# Exploring a nanobody's interface with a bacterial L7A protein

The target was the bacterial K-turn RNA binding protein known as alternative ribosomal protein L7A.

Target sequence: MSYKKVVGADLKFVGQKQTLKALRSGKASEVIIADDADEHVKQALLDAAKQANVPVVSVPSKLELGKVCGIDVAATAVAIKKV

Starting nanobody, numbered sequentially along the chain: QVQLQESGGGLVQPGSSLRLSCAASGFTFSDATMHWVRQAPGKGPEWVSIILSDGSFTNYATSVKGRFSISRDNPSKTLYLQMNSLRPEDSAVYYCARDEVSKEGDDDYIVTLPYRGQGTQVTVSS

Predicted complex (target, then binder):
């Protein structure tokens, strides 16, 4: 799994609510979902990404995803905006 | 408030090494995720490298992987970039940058990467 796309992004919407908001508002170019997040959370995010036609990348750990986003807590999902 | 001062650039030949430094003040350096970003004339910014606050994770752009090494010294509030085997395409102004984190709710954040220093010029010329 590659955190590379997250670590280099200029703007990150971190967390379930921020990721869903970014998807619904058309600001997300890619969504990263932690594989160890709760299944209902992952399914809601997958459904929203499919509806927004935004690609999804899975990473193994919500703890590591949070760390690479610069926060002290786990992150279940991140939306990033690319140029 | 937040101040980042880059240094250590110069004019060097291809194959040379340089070590860049970034002196930080105005924030708790040991809590911050830090990056290097570079910008060549006529180009947009290019992300170069990341290091977590405790140094436990680093990563690099494909163009510099294996040649550059990011490190930090939290007691001295200093970030470093060791650049080996320099190439003409590495010529750029190099900036250090801090992740800026905005808490939006209990587990929700917006994270941006503004760079605020003057940068340090690296020129690799044959």
């Amino acid at each position: 799994m590659s955190y590379k796309k997250v670590v280099g992004a200029d703007l990150k919407f971190v967390g379930q609510k921020q990721t869903l908001k970014a998807l619904r508002s058309g600001k997300a170019s890619e969504v990263i979902i932690a594989d160890d997040a709760d299944e209902h959370v992952k399914q809601a995010l997958l459904d929203a990404a499919k509806q927004a036609n935004v690609p999804v990348v899975s990473v193994p750990s919500k703890l590591e995803l949070g760390k690479v986003c610069g926060i002290d807590v786990a992150a279940t999902a991140v939306a990033i905006k690319k140029v | 408030q937040v101040q980042l001062q880059e240094s250590g650039g110069g004019l060097v030949q291809p194959g040379s090494s340089l070590r860049l430094s970034c002196a930080a003040s105005g924030f708790t350096f040991s809590d911050a995720t830090m990056h290097w970003v570079r910008q060549a004339p006529g180009k947009g910014p290019e992300w170069v490298s990341i290091i977590l606050s405790d140094g436990s994770f680093t990563n690099y752009a494909t163009s510099v992987k294996g040649r550059f090494s990011i490190s930090r010294d939290n007691p001295s509030k200093t970030l470093y970039l060791q650049m080996n085997s320099l190439r003409p395409e590495d010529s750029a102004v190099y900036y250090c940058a801090r992740d800026e984190v905005s808490k939006e709710g209990d587990d929700d954040y917006i994270v941006t990467l503004p760079y605020r220093g003057q940068g340090t010029q690296v020129t690799v010329s044959s």

All structures and binding outcomes here were predicted by computer, not measured.

## Candidate 1: D107M, Y109F and V111W

Together, the CDR3 replacements D107M, Y109F and V111W were predicted to destabilize the complex severely, so the starting design remained the current lead.

Binder Tyr109 and Val111 had formed backbone hydrogen bonds with Val14 and Lys12 on a target strand, while binder Asp107 only grazed the surface. The candidate could not be placed reliably. Bulky tryptophan may have disrupted the backbone pairing, but no replacement was isolated.

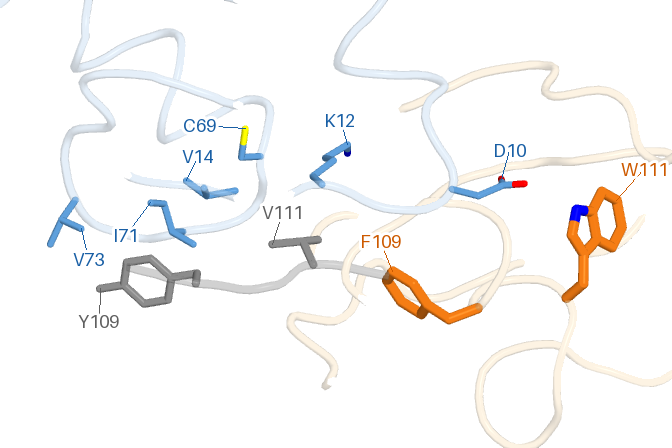
V111W and Y109F laid onto the earlier pose, with old side chains gray, new ones orange, and target residues including Lys12, Val14 and Ile71 blue. Each close-up shows one of several predicted models, with close polar atoms joined by dashes; a bond that most other predictions lack is treated as absent in the text.

## Candidate 2: N59G, D99L and L113I

Combining N59G, D99L and L113I left predicted stability about the same, and the current lead stayed.

Binder Gly59 gave up only faint contacts, Leu99 settled against target Gly70, and Ile113 kept the backbone hydrogen bond to target Asp10. Elsewhere, new hydrogen bonds appeared, while binder Ile110 lost its packing against target Phe13. These shifts brought no evident net benefit.

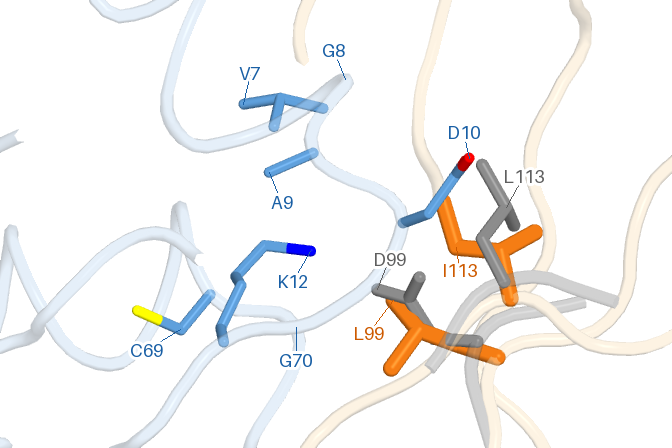
L113I and D99L beside target residues including Asp10, Lys12 and Gly70.

## Candidate 3: A32H, L52N and L113I

The set A32H, L52N and L113I was predicted to stabilize the complex, and all three were carried into the current lead.

Binder position 32 made no lasting target contact before or after. In CDR2, Asn52 lost leucine's packing against target Lys67, which binder Phe57 now touched. Ile113 preserved the backbone bond to target Asp10. The contacts neither explained the gain nor singled out a replacement.

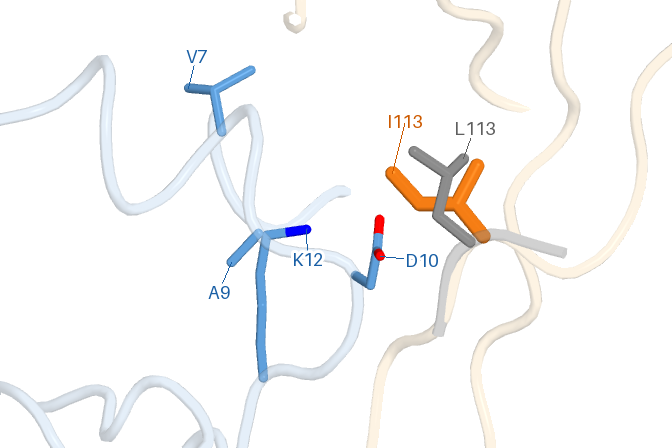
L113I with target Val7, Ala9, Asp10 and Lys12.

## Candidate 4: D99V

On its own, D99V was predicted to stabilize the complex, making this candidate the current lead.

At the base of CDR3, Asp99 had brushed target Gly70, and valine merely brushed target Cys69. Elsewhere, binder His35 and Ile50 gained packing against target Val7 and Val68, and binder Glu46 formed a salt bridge with target Lys4, although binder Trp47 and Ile110 lost contacts. A small, branched residue may have helped the nanobody settle. Charge removal alone was a less certain explanation, since the candidate containing Leu99 had gained nothing.

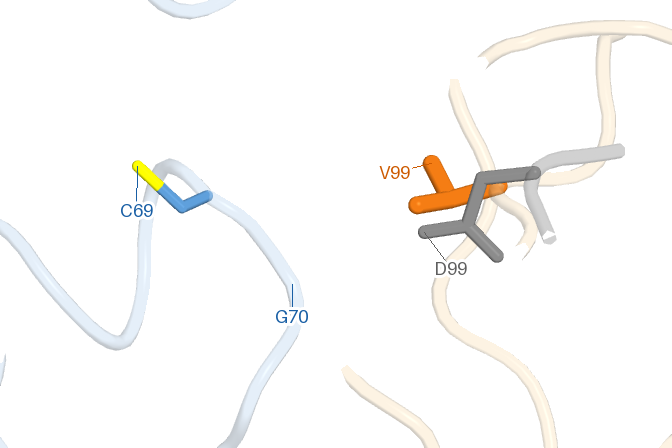
D99V near target Cys69 and Gly70.

## Candidate 5: T112L

T112L was set aside because it was predicted to destabilize the complex.

Both threonine and leucine at this CDR3 position rested against target Leu11, so the contacts offered no explanation. Threonine branches close to the backbone and favors extended conformations, which may have suited a segment running along a target strand.

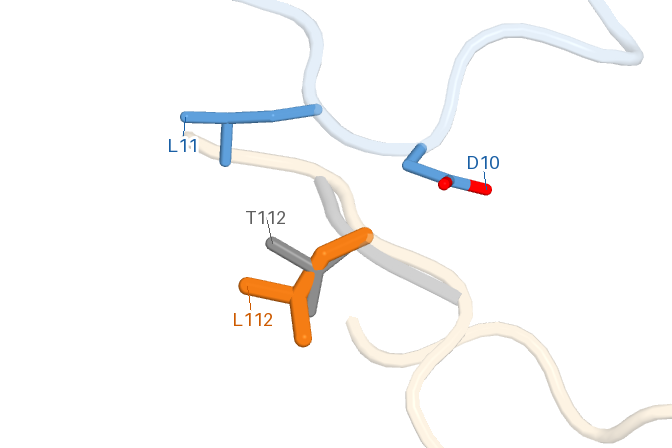
T112L alongside target Asp10 and Leu11.

## Candidate 6: V101M, E104N and I113H

A large destabilization was predicted for V101M, E104N and I113H together, and none was kept.

In the current lead, Val101 lay against target Ile71, Glu104 lay against target Gln18, and Ile113 now only skimmed the region around target Asp10. The replacements altered size or charge at three CDR3 sites at once. Without a trustworthy bound structure, their effects could not be separated.

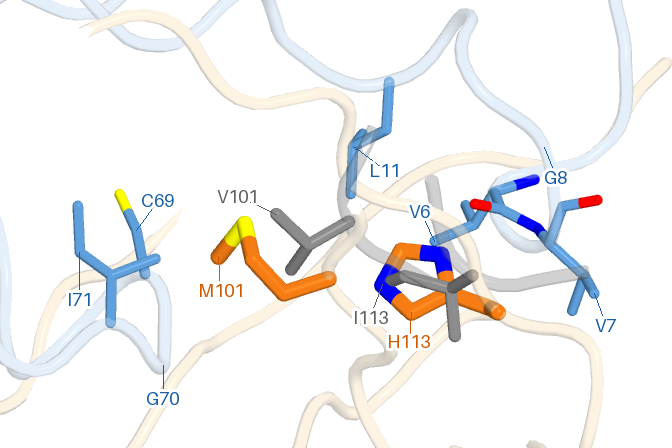
I113H and V101M with target residues including Val7, Leu11 and Ile71.

## Candidate 7: H32S, F57Y and T112S

With H32S, F57Y and T112S, the complex was predicted to be about as stable as before, so the current lead was retained.

Binder Phe57 had touched Glu64, Lys67 and Val68 on a target helix, whereas tyrosine kept only Lys67. Ser112 loosened the contact with target Leu11, and Ser32 made no persistent contact. The salt bridge to target Lys4 disappeared, but gains such as a hydrogen bond from binder Thr33 to the backbone of target Gly70 may have compensated.

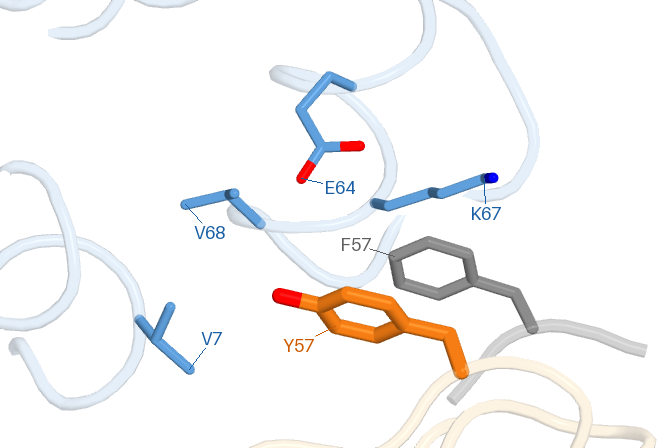
F57Y near target Val7, Glu64, Lys67 and Val68.

## Candidate 8: N52V, S53R and I113H

The trio N52V, S53R and I113H was predicted to destabilize the complex and was dropped.

Binder Asn52 had by now acquired a hydrogen bond to target Asp72. Valine traded it for packing against target Lys67, while binder Arg53 formed a salt bridge with that aspartate. Binder His113 hydrogen-bonded to target Lys12 and the backbone of target Val7 and Ala9. These added contacts did not account for the loss, though polar groups can cost more to pull from water than their new bonds repay.

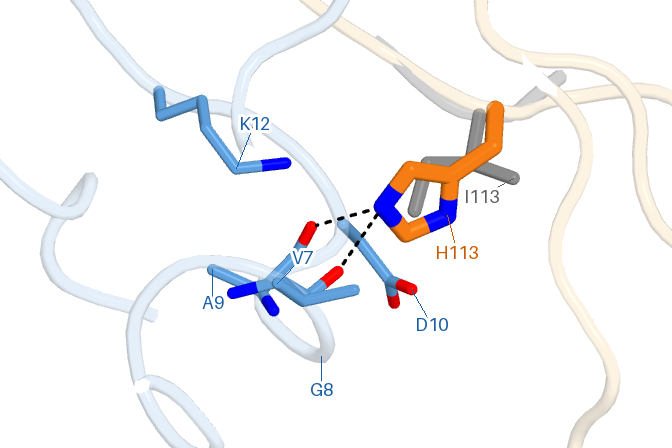
I113H among target residues including Val7, Ala9, Asp10 and Lys12.

## Candidate 9: E100V

E100V made little difference to predicted stability and was not adopted.

Neither side chain at this CDR3 position engaged the target consistently, which probably explained why losing the charge was tolerated. Elsewhere, binder Ile110 gained packing with target Phe13 as binder Thr112 lost it with target Leu11.

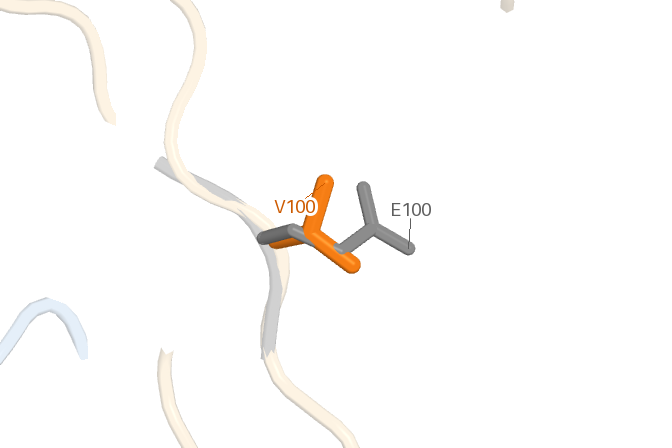
E100V, with no target residue close enough to draw.

## Candidate 10: V101L

The conservative replacement V101L was predicted to destabilize the complex, so valine stayed.

Leucine kept the contact with target Ile71 and also reached Gly70 in the same loop. Despite other gains along CDR3, binder Tyr109 lost its packing against target Val14 and Val73. The longer side chain may have nudged that ring off its hydrophobic patch.

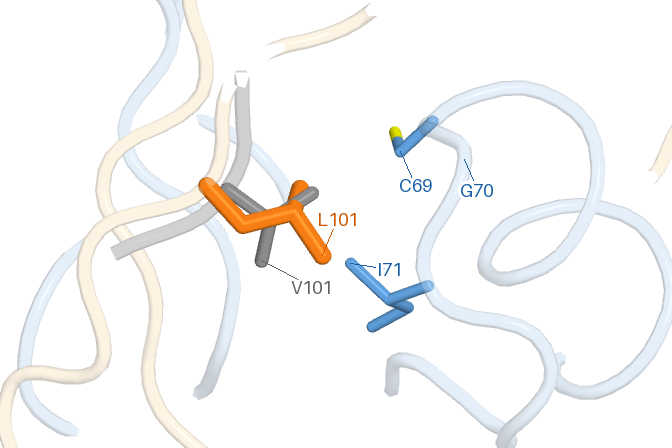
V101L beside target Cys69, Gly70 and Ile71.

## Candidate 11: Y109S

Y109S was predicted to destabilize the complex greatly and went no further.

Besides its backbone hydrogen bond, binder Tyr109 had covered target Val14, Ile71 and Val73, spanning a strand and a loop. The serine candidate had no dependable binding orientation. Serine could in principle offer the same backbone bond, so the missing ring was the likely cause.

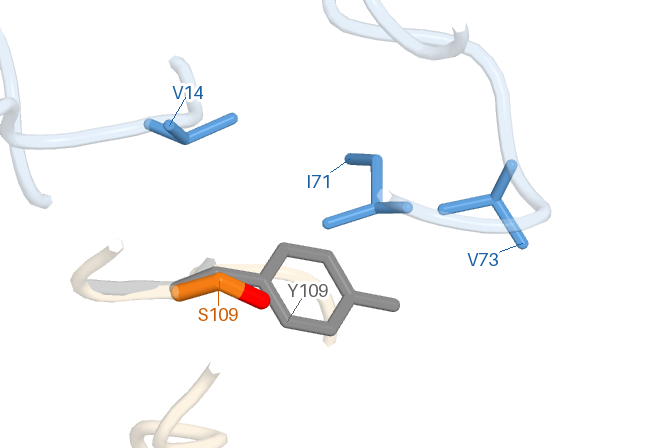
Y109S with target Val14, Ile71 and Val73.

## Candidate 12: D108Y

For D108Y, the prediction was a sharply destabilized complex, leaving the current lead unchanged.

Binder Asp108 had nestled against target Lys17 and Gln18 and hydrogen-bonded to their backbone near the start of a helix. Exposed backbone NH groups at such sites suit a small, negative side chain. Tyrosine probably could not reproduce that cap, and no convincing complex emerged.

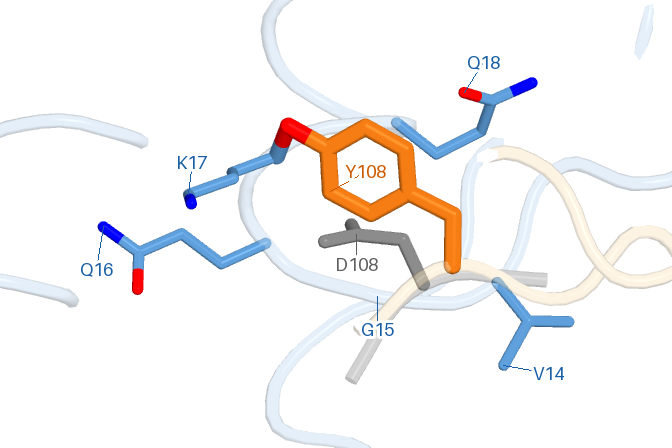
D108Y beside the target stretch from Val14 to Gln18.

## Candidate 13: V111D

Introducing V111D was predicted to destabilize the complex heavily, and it was discarded.

Binder Val111 had paired with the backbone of target Lys12 and packed against target Lys12 and Val14. Aspartate is similar in size but charged and poorly suited to strands. No reliable arrangement was found, plausibly because this site would bury the charge against nonpolar atoms.

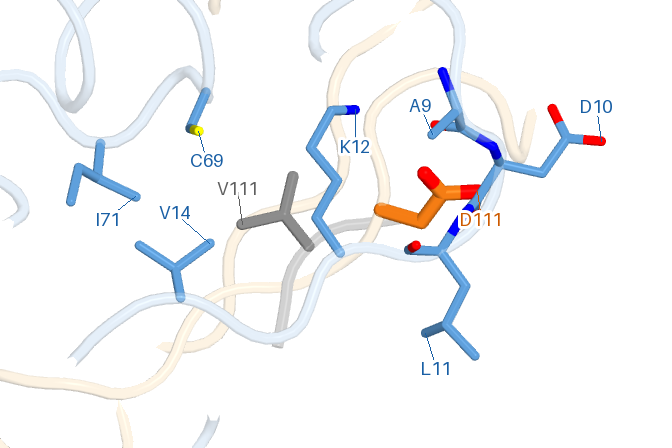
V111D laid onto the earlier pose, near target residues including Lys12, Val14 and Ile71.

## Candidate 14: V111E

V111E was also predicted to cause a major destabilization, so the current lead kept valine.

Glutamate's extra reach might seem useful near target Lys12, but the candidate could not be positioned with any certainty. This suggested that valine's nonpolar packing against target Lys12 and Val14 mattered more than a possible salt bridge.

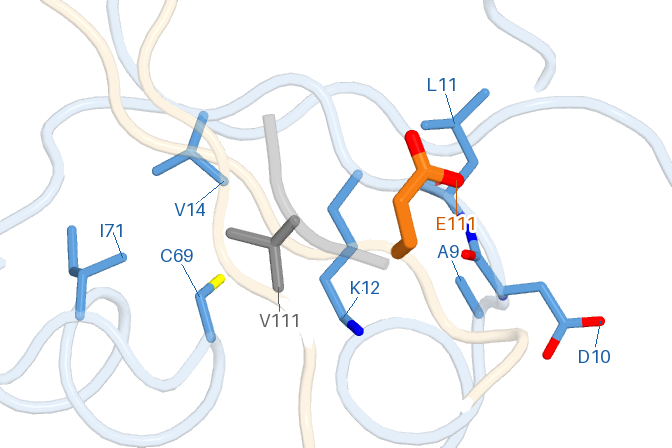
V111E overlaid on the earlier pose, with target residues including Lys12, Val14 and Cys69.

## Candidate 15: F57D

The CDR2 replacement F57D was predicted to destabilize the complex drastically and was not retained.

Phenylalanine had lain across target Glu64, Lys67 and Val68, and the aspartate candidate yielded no credible bound structure. It removed a broad nonpolar face and may have been repelled by target Glu64. The tolerance of tyrosine within candidate 7 also pointed to the value of a ring.

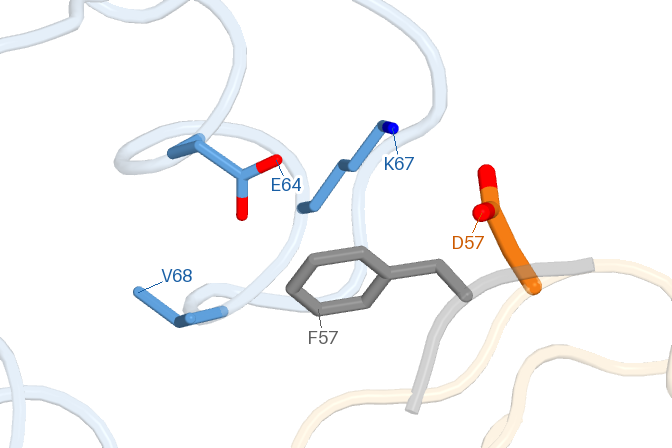
F57D near target Glu64, Lys67 and Val68.

## Candidate 16: P114D

P114D was predicted to stabilize the complex and joined the current lead.

Neither proline nor aspartate held a steady target contact, so the effect appeared indirect. Nearby in CDR3, Ile110 gained packing against target Leu11, and Ile113 against target Asp10. Releasing proline's backbone constraint may have let this segment lie more closely along the target.

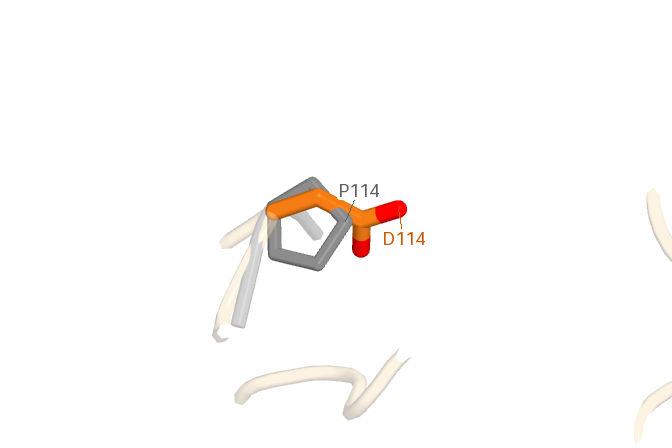
P114D, with no target residue within drawing range.

## Candidate 17: V111Y

A strong destabilization of the complex was predicted for V111Y, and the current lead stood.

Valine's fit against target Lys12 and Val14 gave way to an uncertain placement. Tyrosine was probably too large, consistent with the tryptophan in candidate 1. Taken with the acidic replacements, this suggested a site for something both compact and nonpolar.

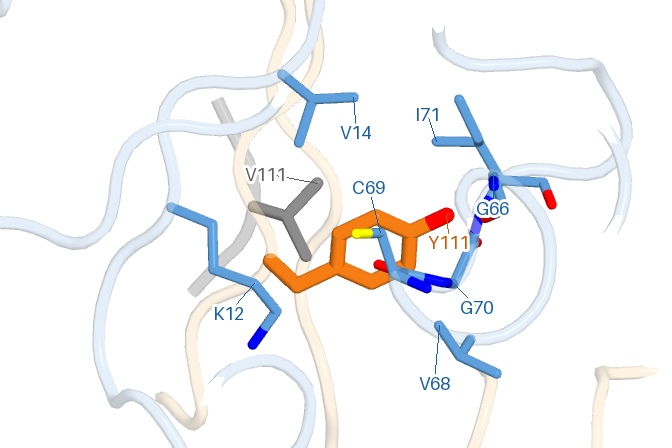
V111Y laid onto the earlier pose, among target residues including Lys12, Val14, Cys69 and Ile71.

## The resulting design

Candidate 16 was the best overall, carrying A32H, L52N, D99V, L113I and P114D. Its interface was modelled with confidence, and its complex was predicted to be far more stable than the starting one.

Final sequence: QVQLQESGGGLVQPGSSLRLSCAASGFTFSDHTMHWVRQAPGKGPEWVSIINSDGSFTNYATSVKGRFSISRDNPSKTLYLQMNSLRPEDSAVYYCARVEVSKEGDDDYIVTIDYRGQGTQVTVSS

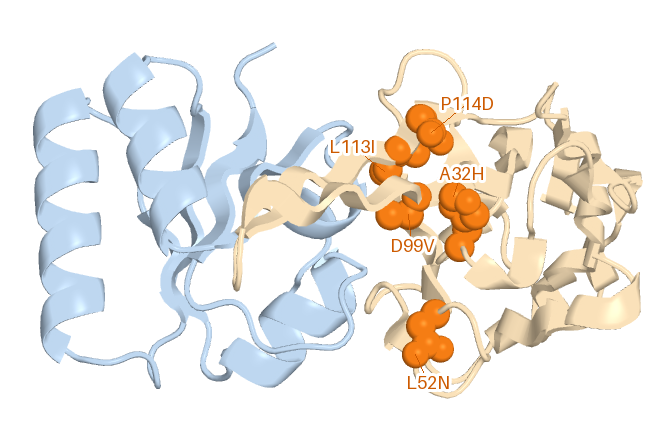
The whole final complex, with the target pale blue, the binder pale orange and the replaced side chains as orange spheres.

## What this target wants from a binder

The predictions favored an extended CDR3 whose backbone at positions 109, 111 and 113 paired with target Val14, Lys12 and Asp10. They preferred aspartate at binder position 108 for the helix start, an aromatic ring at 109 for the hydrophobic patch, compact valines at 101 and 111, and threonine over leucine at 112.

Outside CDR3, they favored an aromatic residue at binder position 57 against target Lys67 and Val68. The final model also had framework salt bridges from Glu46 to target Lys4 and from Arg116 to target Asp10, though neither position was varied. Valine at binder position 99 and aspartate at 114 improved predicted stability with little direct contact.

The predictions argued against negative charge or bulk at binder position 111, longer side chains at 101, tyrosine at 108, and trading the rings at 57 or 109 for small polar groups.